Designing a minibinder for the BTB domain of rat Kelch-like protein 36

Target sequence: CDVVLVVEEQQVPAHRNLLAVCSDYFNSMFTLGMREAFQKEVELVGTSYVGLKAVVDFLYSSELELDG

Starting binder sequence: SPSSRLEIHLLRDPETGRYAAINFRYDKKTGKYEMLGILESDAFPLPVLPPKNEERRLLQNDQLAIVRANRNGDVAARDAARDRAIARLEKIRQ

A model of the two together, with the target as the first chain:
């Protein structure tokens, strides 16, 4: 993993390229004004760990299914 | 570097129903915030929660002012709202 998303002091490790490919929002978020594009930790404020984890888990599950 | 990090604040504008994200850099060594950018979207893959207390509600009001001023191209209003939001964030960290 090349990024750790932090929500409610809990961590969700992920890959930037998977998030970006699967969501125009994440793609825009990772490219917007990012001279420090290599920062490992990204904190999200205003969302929940449960919601974030569910979305991330869904994206990884969908990627594996599409390969099949 | 290890002393700074990206902090992304997620918002829903109750006037339009649209979503926004404001990207900040937070420097752990200095305690300072810098606004990096703003994104608006009709669709958002994550839940956006209401502010958890009055301090966060006041912050959200200033953050929404940033988003609205940016949408309207009002640079002076955006910069003033940015400065207020950053002051609130730095106070919260104390």
């Amino acid at each position: 993993c090349d990024v750790v998303l932090v929500v409610e002091e809990q961590q969700v490790p992920a890959h930037r390229n998977l998030l970006a490919v699967c969501s125009d929002y994440f793609n825009s978020m990772f490219t917007l004004g990012m001279r420090e594009a290599f920062q490992k930790e990204v904190e999200l404020v205003g969302t929940s760990y449960v919601g974030l984890k569910a979305v991330v888990d869904f994206l990884y599950s969908s990627e594996l299914e599409l390969d099949g | 570097s290890p002393s700074s990090r990206l902090e992304i604040h997620l918002l829903r504008d109750p006037e339009t129903g649209r979503y926004a994200a404001i990207n900040f850099r937070y420097d752990k060594k200095t305690g300072k915030y810098e606004m990096l950018g703003i994104l608006e979207s009709d669709a958002f893959p994550l839940p956006v929660l209401p502010p958890k207390n009055e301090e966060r509600r006041l912050l959200q009001n200033d953050q929404l002012a940033i988003v609205r001023a940016n949408r309207n191209g009002d640079v002076a209003a955006r910069d003033a709202a940015r400065d207020r939001a950053i002051a609130r964030l730095e106070k919260i960290r104390q």

The binder's first strand pairs with the target strand around Glu43 and Val45. Its second and third strands face a helical patch bearing target Tyr25 and Met29, and a binder loop lies across target Gly46, Thr47 and Leu52. Every structure and binding outcome here is a prediction, with nothing measured. Each candidate makes substitutions in the running best, initially the starting binder, and is compared with it.

Problem: What does Leu36→Met do in the binder's third strand?

Solution: The modelled interface is essentially unchanged. Either side chain only grazes target Gly33, so Leu36 stays.

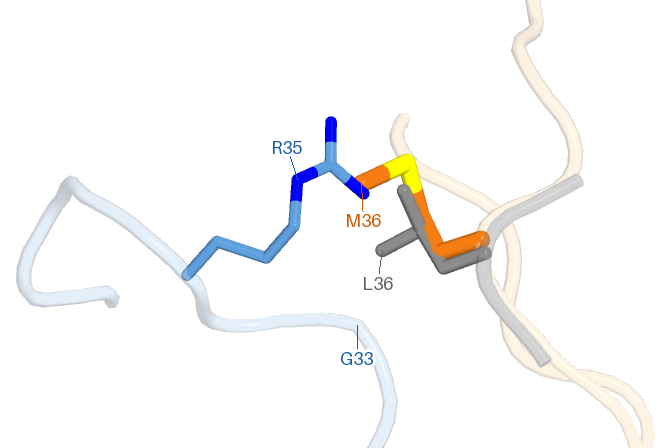
Leu36→Met near target Gly33 and Arg35, with the old side chain gray, the new one orange and target residues blue. Only one of the repeated predictions is pictured each time, with dashes for its possible hydrogen bonds; the text follows the consensus of the predictions, so the two can differ.

Problem: How does Arg5→Thr + Leu36→Gln fare?

Solution: The modelled interface holds level, and neither substitution is kept. Binder Thr5 gives up arginine's salt bridge to target Glu43 and just brushes Gln39, while binder Gln36 skims target Glu36. That bridge seems dispensable.

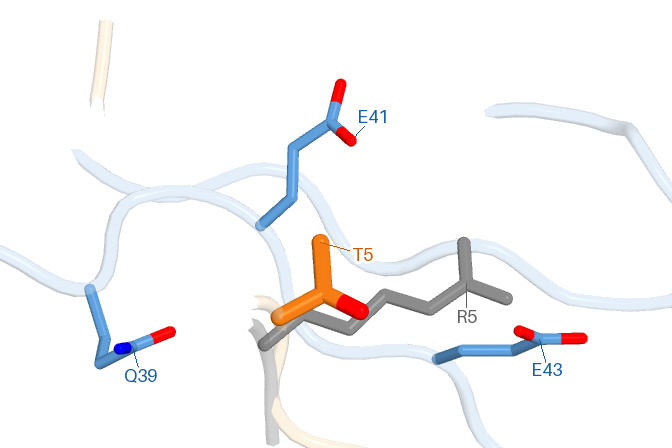
Arg5→Thr beside target Gln39, Glu41 and Glu43.

Problem: What follows from Arg25→Lys in the second strand?

Solution: Little changes in the modelled interface. Lysine preserves the positive charge and the salt bridge to target Glu36, adding some packing there, while binder Leu46 loses target Thr47. Arg25 remains.

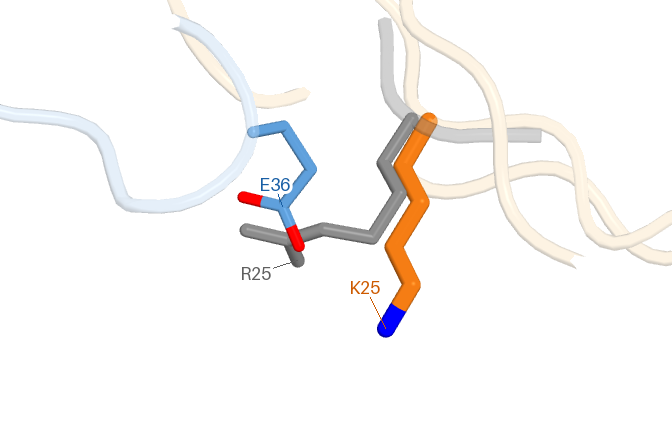
Arg25→Lys beside target Glu36.

Problem: What about Pro47→Phe + Leu49→Asn in the loop?

Solution: The modelled interface is no better or worse, so the pair is dropped. Packing on target Gly51 and Ser48 goes, but binder Asn49 adds a hydrogen bond to the target's Thr47 backbone. Both positions keep their backbone hydrogen bonds, which may explain the tolerance.

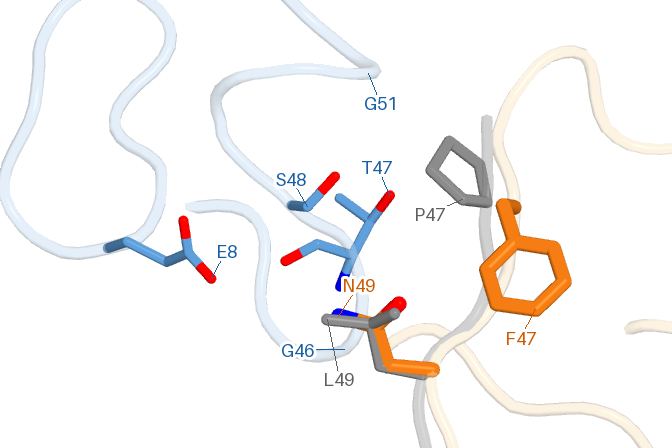
Pro47→Phe + Leu49→Asn along target Gly46, Thr47, Ser48 and Gly51.

Problem: How does Leu36→Ala compare?

Solution: Again the modelled interface holds steady, and leucine stays. Alanine also grazes target Gly33, suggesting that this peripheral position contributes little.

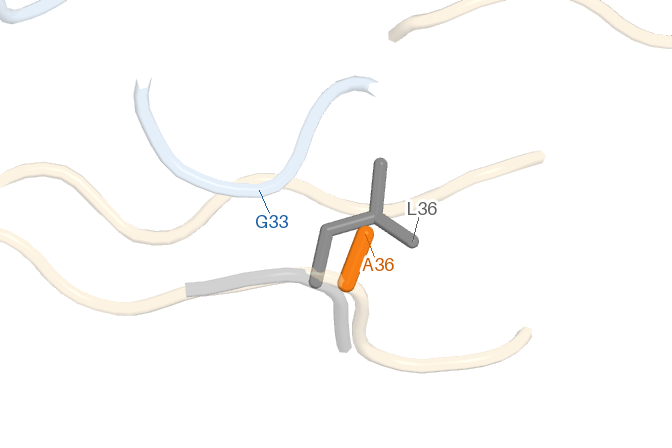
Leu36→Ala near target Gly33.

Problem: What happens with Leu6→Met in the first strand?

Solution: The modelled interface is about the same. Methionine trades packing on target Met34 for Glu36, keeping Val42 and the backbone bonds to Gln39 and Glu43. Either hydrophobic chain appears to serve, and Leu6 is retained.

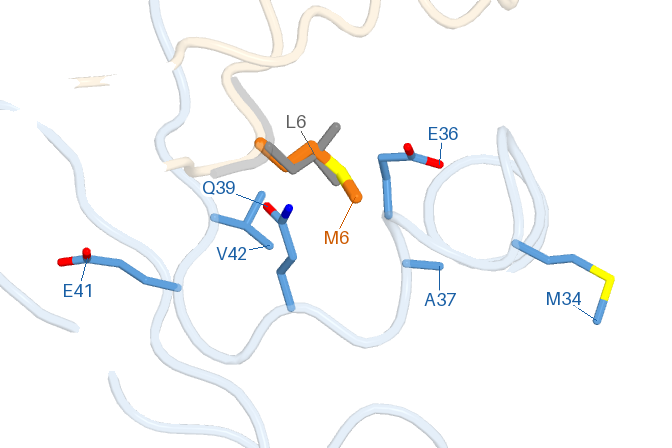
Leu6→Met among target Met34, Glu36, Gln39 and Val42.

Problem: What does His9→Glu do along that strand?

Solution: The modelled interface deteriorates sharply, and the candidate is discarded. Histidine packs on target Val45, whereas with glutamate the prediction cannot place the binder reliably. Another negative charge may suit this acidic target strand poorly, though the uncertain pose leaves the cause open.

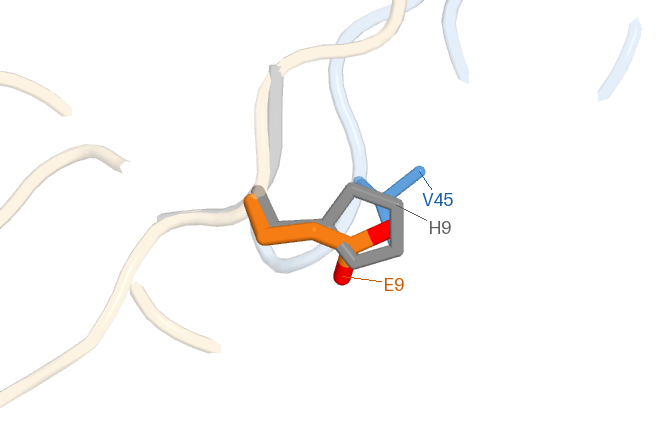
His9→Glu beside target Val45, with the variant laid onto the earlier design's pose.

Problem: What comes of Leu46→Phe in the loop?

Solution: The modelled interface improves, making this the running best. Leucine packs on target Thr47, Leu52 and Val55; phenylalanine keeps the first two and reaches Tyr25 in place of Val55. The larger ring probably fills this hydrophobic hollow more fully.

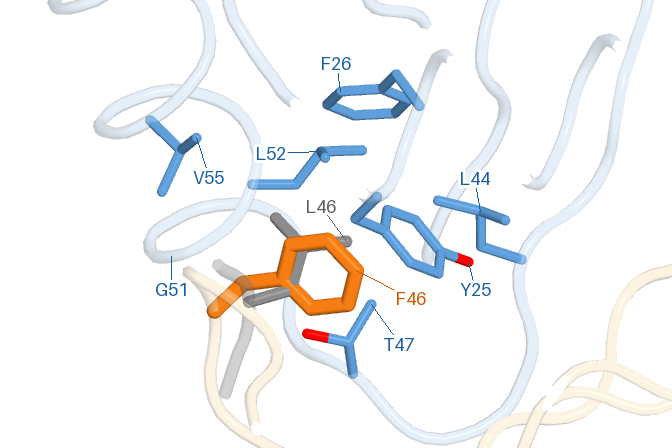
Leu46→Phe among target Tyr25, Thr47, Leu52 and Val55.

Problem: How does Ala21→Leu + Leu49→Met fare?

Solution: The modelled interface deteriorates, and the pair is set aside. Binder Leu21 packs on target Tyr25, which alanine only brushes, but binder Met49 loses packing on target Gly46, and binder Phe46 trades target Tyr25 for Val55. Neither substitution can be blamed alone.

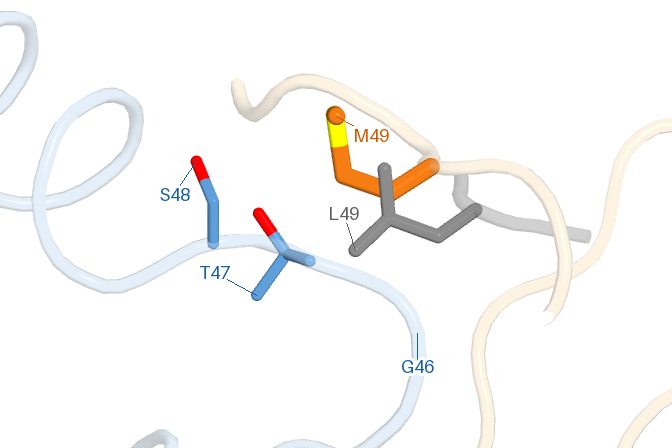
Leu49→Met beside target Gly46, Thr47 and Ser48.

Problem: What does Leu39→Phe do in the third strand?

Solution: It improves the modelled interface and joins the running best. Packing shifts from target Tyr25 and Ser28 to Asp24 and Tyr25, and binder Asn23 gains a hydrogen bond to that tyrosine, although binder Pro45 and Phe46 lose contact with it. An aromatic neighbor plausibly suits the tyrosine ring.

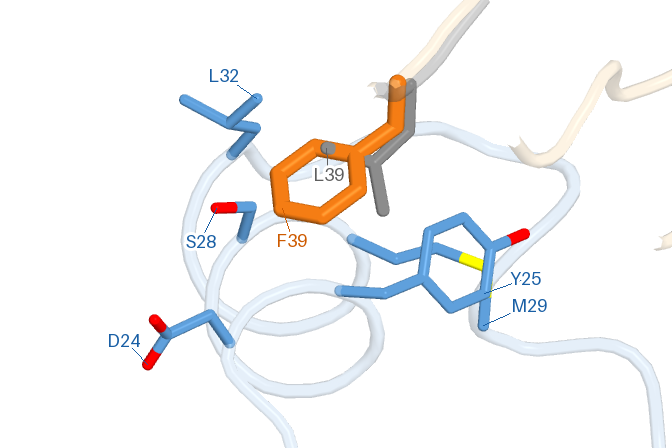
Leu39→Phe beside target Asp24, Tyr25 and Ser28.

Problem: What is the effect of Ile8→Trp + Phe39→Lys?

Solution: The modelled interface deteriorates greatly, so neither is kept. Binder Ile8 packs on target Tyr25, Met29, Val42 and Leu44; tryptophan loses Tyr25 and Val42 while reaching Leu32. Binder Lys39 leaves target Asp24 and Tyr25 for Ser28. Weaker packing around the tyrosine is a likely cause, and either substitution could contribute.

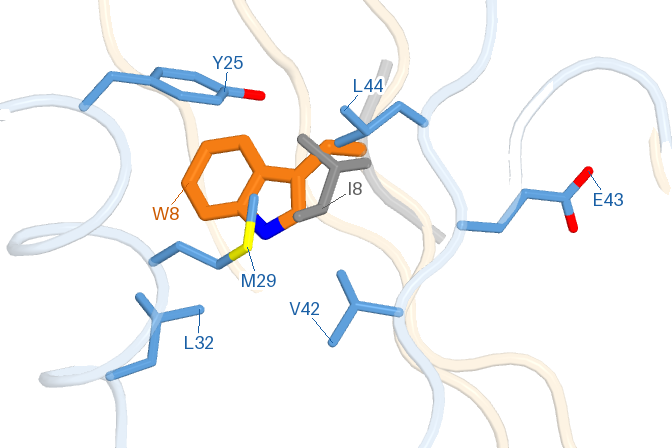
Ile8→Trp among target Tyr25, Met29, Leu32, Val42 and Leu44.

Problem: What about Gly37→Arg in the third strand?

Solution: There is no real change in the modelled interface, and glycine stays. Arginine forms a salt bridge to target Glu36 where glycine has no stable contact, but binder Arg25 loses its own. One bridge apparently just replaces another.

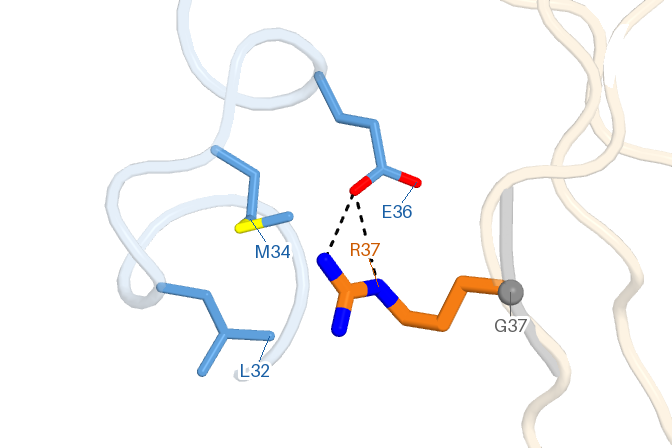
Gly37→Arg near target Leu32, Met34 and Glu36.

Problem: How does Leu10→Ile compare in the first strand?

Solution: The modelled interface stays level. Packing moves from target Thr47 to Leu44, with the backbone bond to Val45 intact, a seemingly even exchange. Leu10 remains.

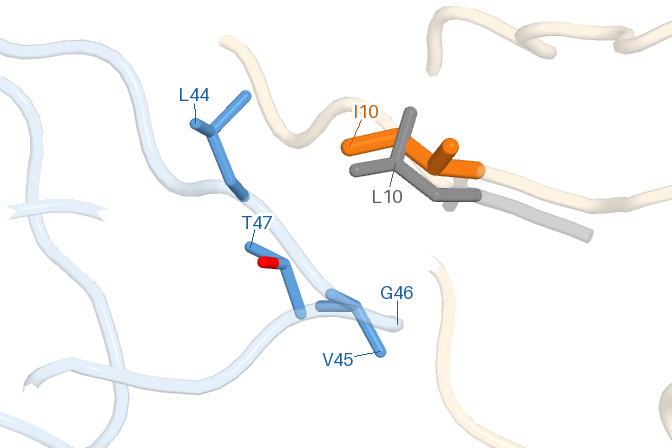
Leu10→Ile beside target Leu44, Val45 and Thr47.

Problem: What follows from Val48→Ser in the loop?

Solution: The modelled interface deteriorates, so valine stays. Both residues only skim target Gly46, and the contacts do not explain the loss. Valine may help hold the loop's shape.

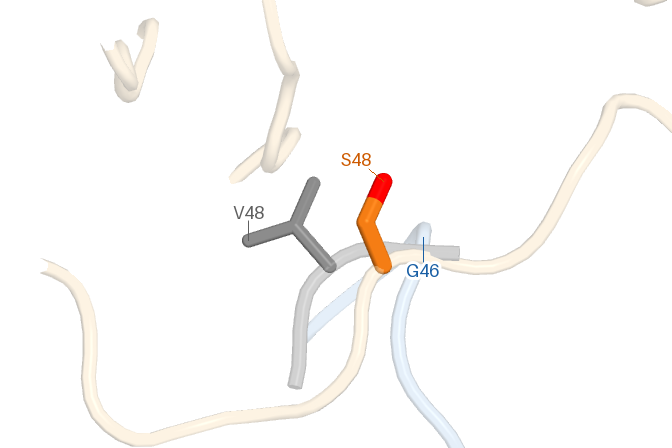
Val48→Ser near target Gly46.

Problem: What does Asn23→Arg do in the second strand?

Solution: This candidate is dropped because the modelled interface deteriorates. Arginine gives up the hydrogen bond to target Tyr25 and merely brushes Ser28. Binder Ala21 also loses the tyrosine, though Pro45 and Phe46 regain it. A short polar side chain seems to fit better here.

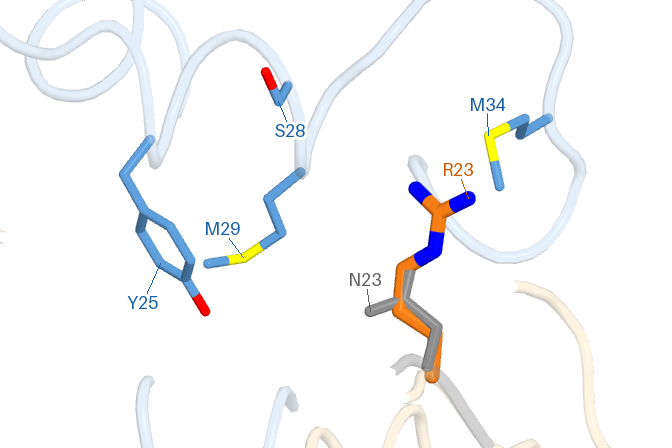
Asn23→Arg near target Tyr25, Ser28 and Met29.

Problem: How does Ala21→Leu + Leu49→Ile fare?

Solution: The modelled interface improves, and both enter the running best. Binder Leu21 keeps the contact with target Tyr25, while binder Ile49 adds packing on target Gly46 to that on Thr47 and Ser48. Binder Phe44 gains target Phe26, and binder Phe46 gains target Leu5 and Val56, suggesting a more deeply seated loop. The earlier Leu21 candidate differs at both 39 and 49, so neither substitution earns sole credit.

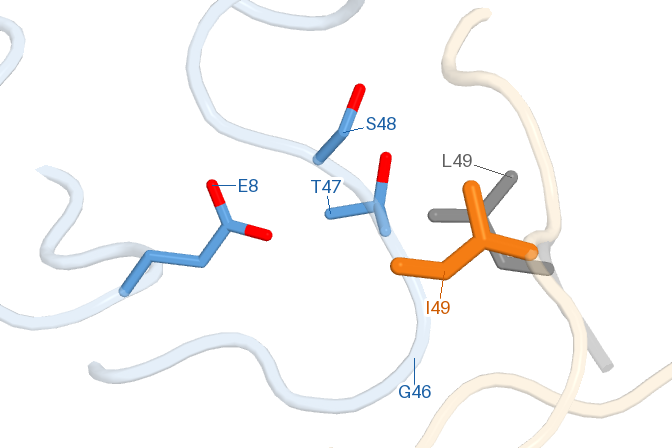
Leu49→Ile beside target Gly46, Thr47 and Ser48.

Problem: What happens with Ile8→Phe?

Solution: The modelled interface deteriorates markedly, and isoleucine stays. The ring keeps target Met29, Val42 and Leu44 but loses Tyr25. Binder residues 4 to 6 also shed contacts with target Gln39, Glu41 and Met29, as though the bulk unsettles the strand.

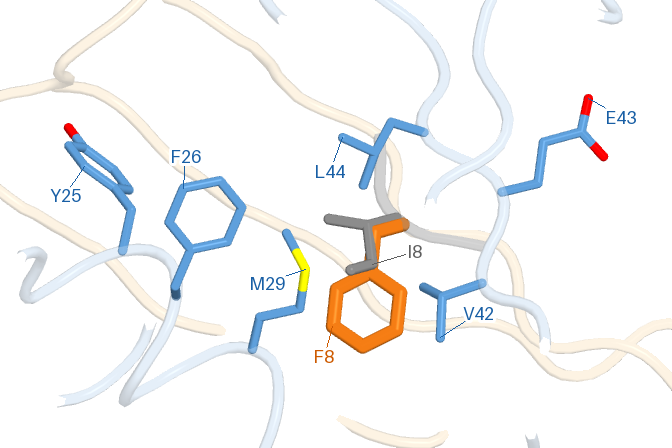
Ile8→Phe among target Tyr25, Met29, Val42 and Leu44.

Problem: What comes of Glu7→Arg + Leu21→Glu?

Solution: The modelled interface is much as before, and the pair is not adopted. Binder Arg7 replaces a like-charge encounter with target Glu43 with a salt bridge, and binder Glu21 hydrogen-bonds to target Tyr25 instead of packing on it. Binder Ser4 and Leu6 lose their bonds to target Gln39, so gains and losses may cancel.

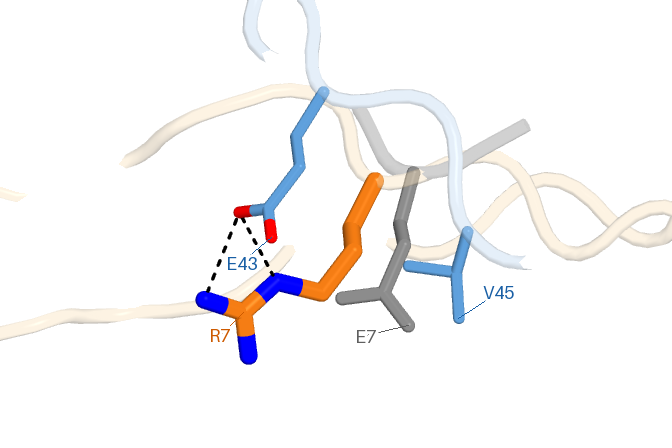
Glu7→Arg beside target Glu43 and Val45.

Problem: What does Ile8→Val do?

Solution: The modelled interface deteriorates steeply, so Ile8 stays. One carbon shorter, valine keeps the backbone pairing but packs only on target Met29, losing Tyr25, Val42 and Leu44. Larger and smaller replacements alike lose the tyrosine, which suggests a pocket closely matched to isoleucine.

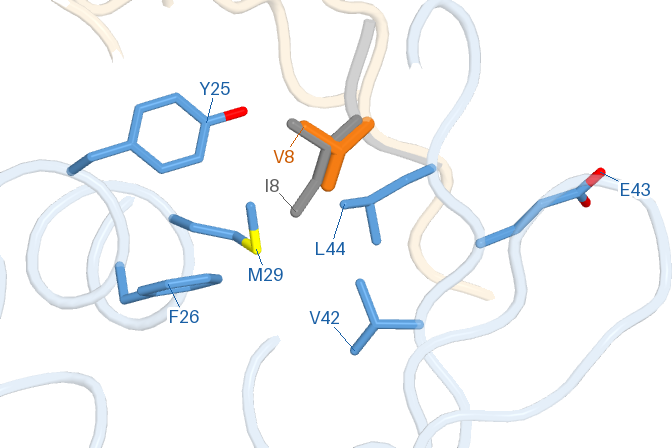
Ile8→Val among target Tyr25, Met29, Val42 and Leu44.

The overall best carries Ala21→Leu + Leu39→Phe + Leu46→Phe + Leu49→Ile. Its modelled interface is confidently predicted and greatly improved over the start.

Final binder sequence: SPSSRLEIHLLRDPETGRYALINFRYDKKTGKYEMLGIFESDAFPFPVIPPKNEERRLLQNDQLAIVRANRNGDVAARDAARDRAIARLEKIRQ

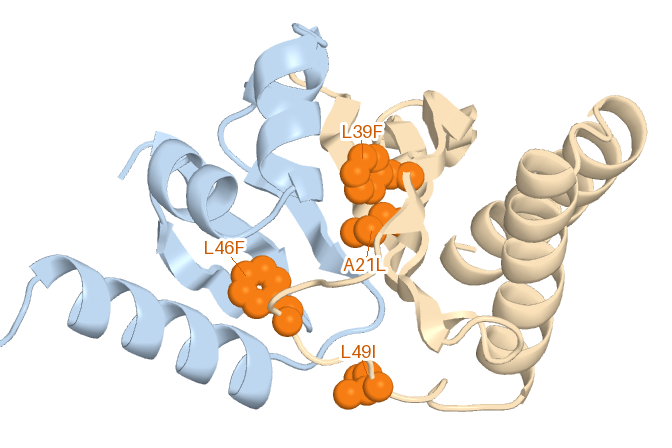
The final complex, with the target pale blue, the binder pale orange and side chains that differ from the start as orange spheres.

For this target, the predictions favor a binder strand paired with target Glu43 and Val45, with isoleucine at binder position 8 filling the pocket beside it and histidine at 9. Around target Tyr25 they favor binder Phe39 and a short hydrogen-bonding Asn23. In the binder loop they favor aromatic Phe46 in the hydrophobic hollow, Val48, and Ile49 as tested together with Leu21.

Binder position 36 is tolerant, and new salt bridges bring no evident predicted gain. The predictions argue against resizing binder Ile8, and against glutamate at 9, arginine at 23 or serine at 48.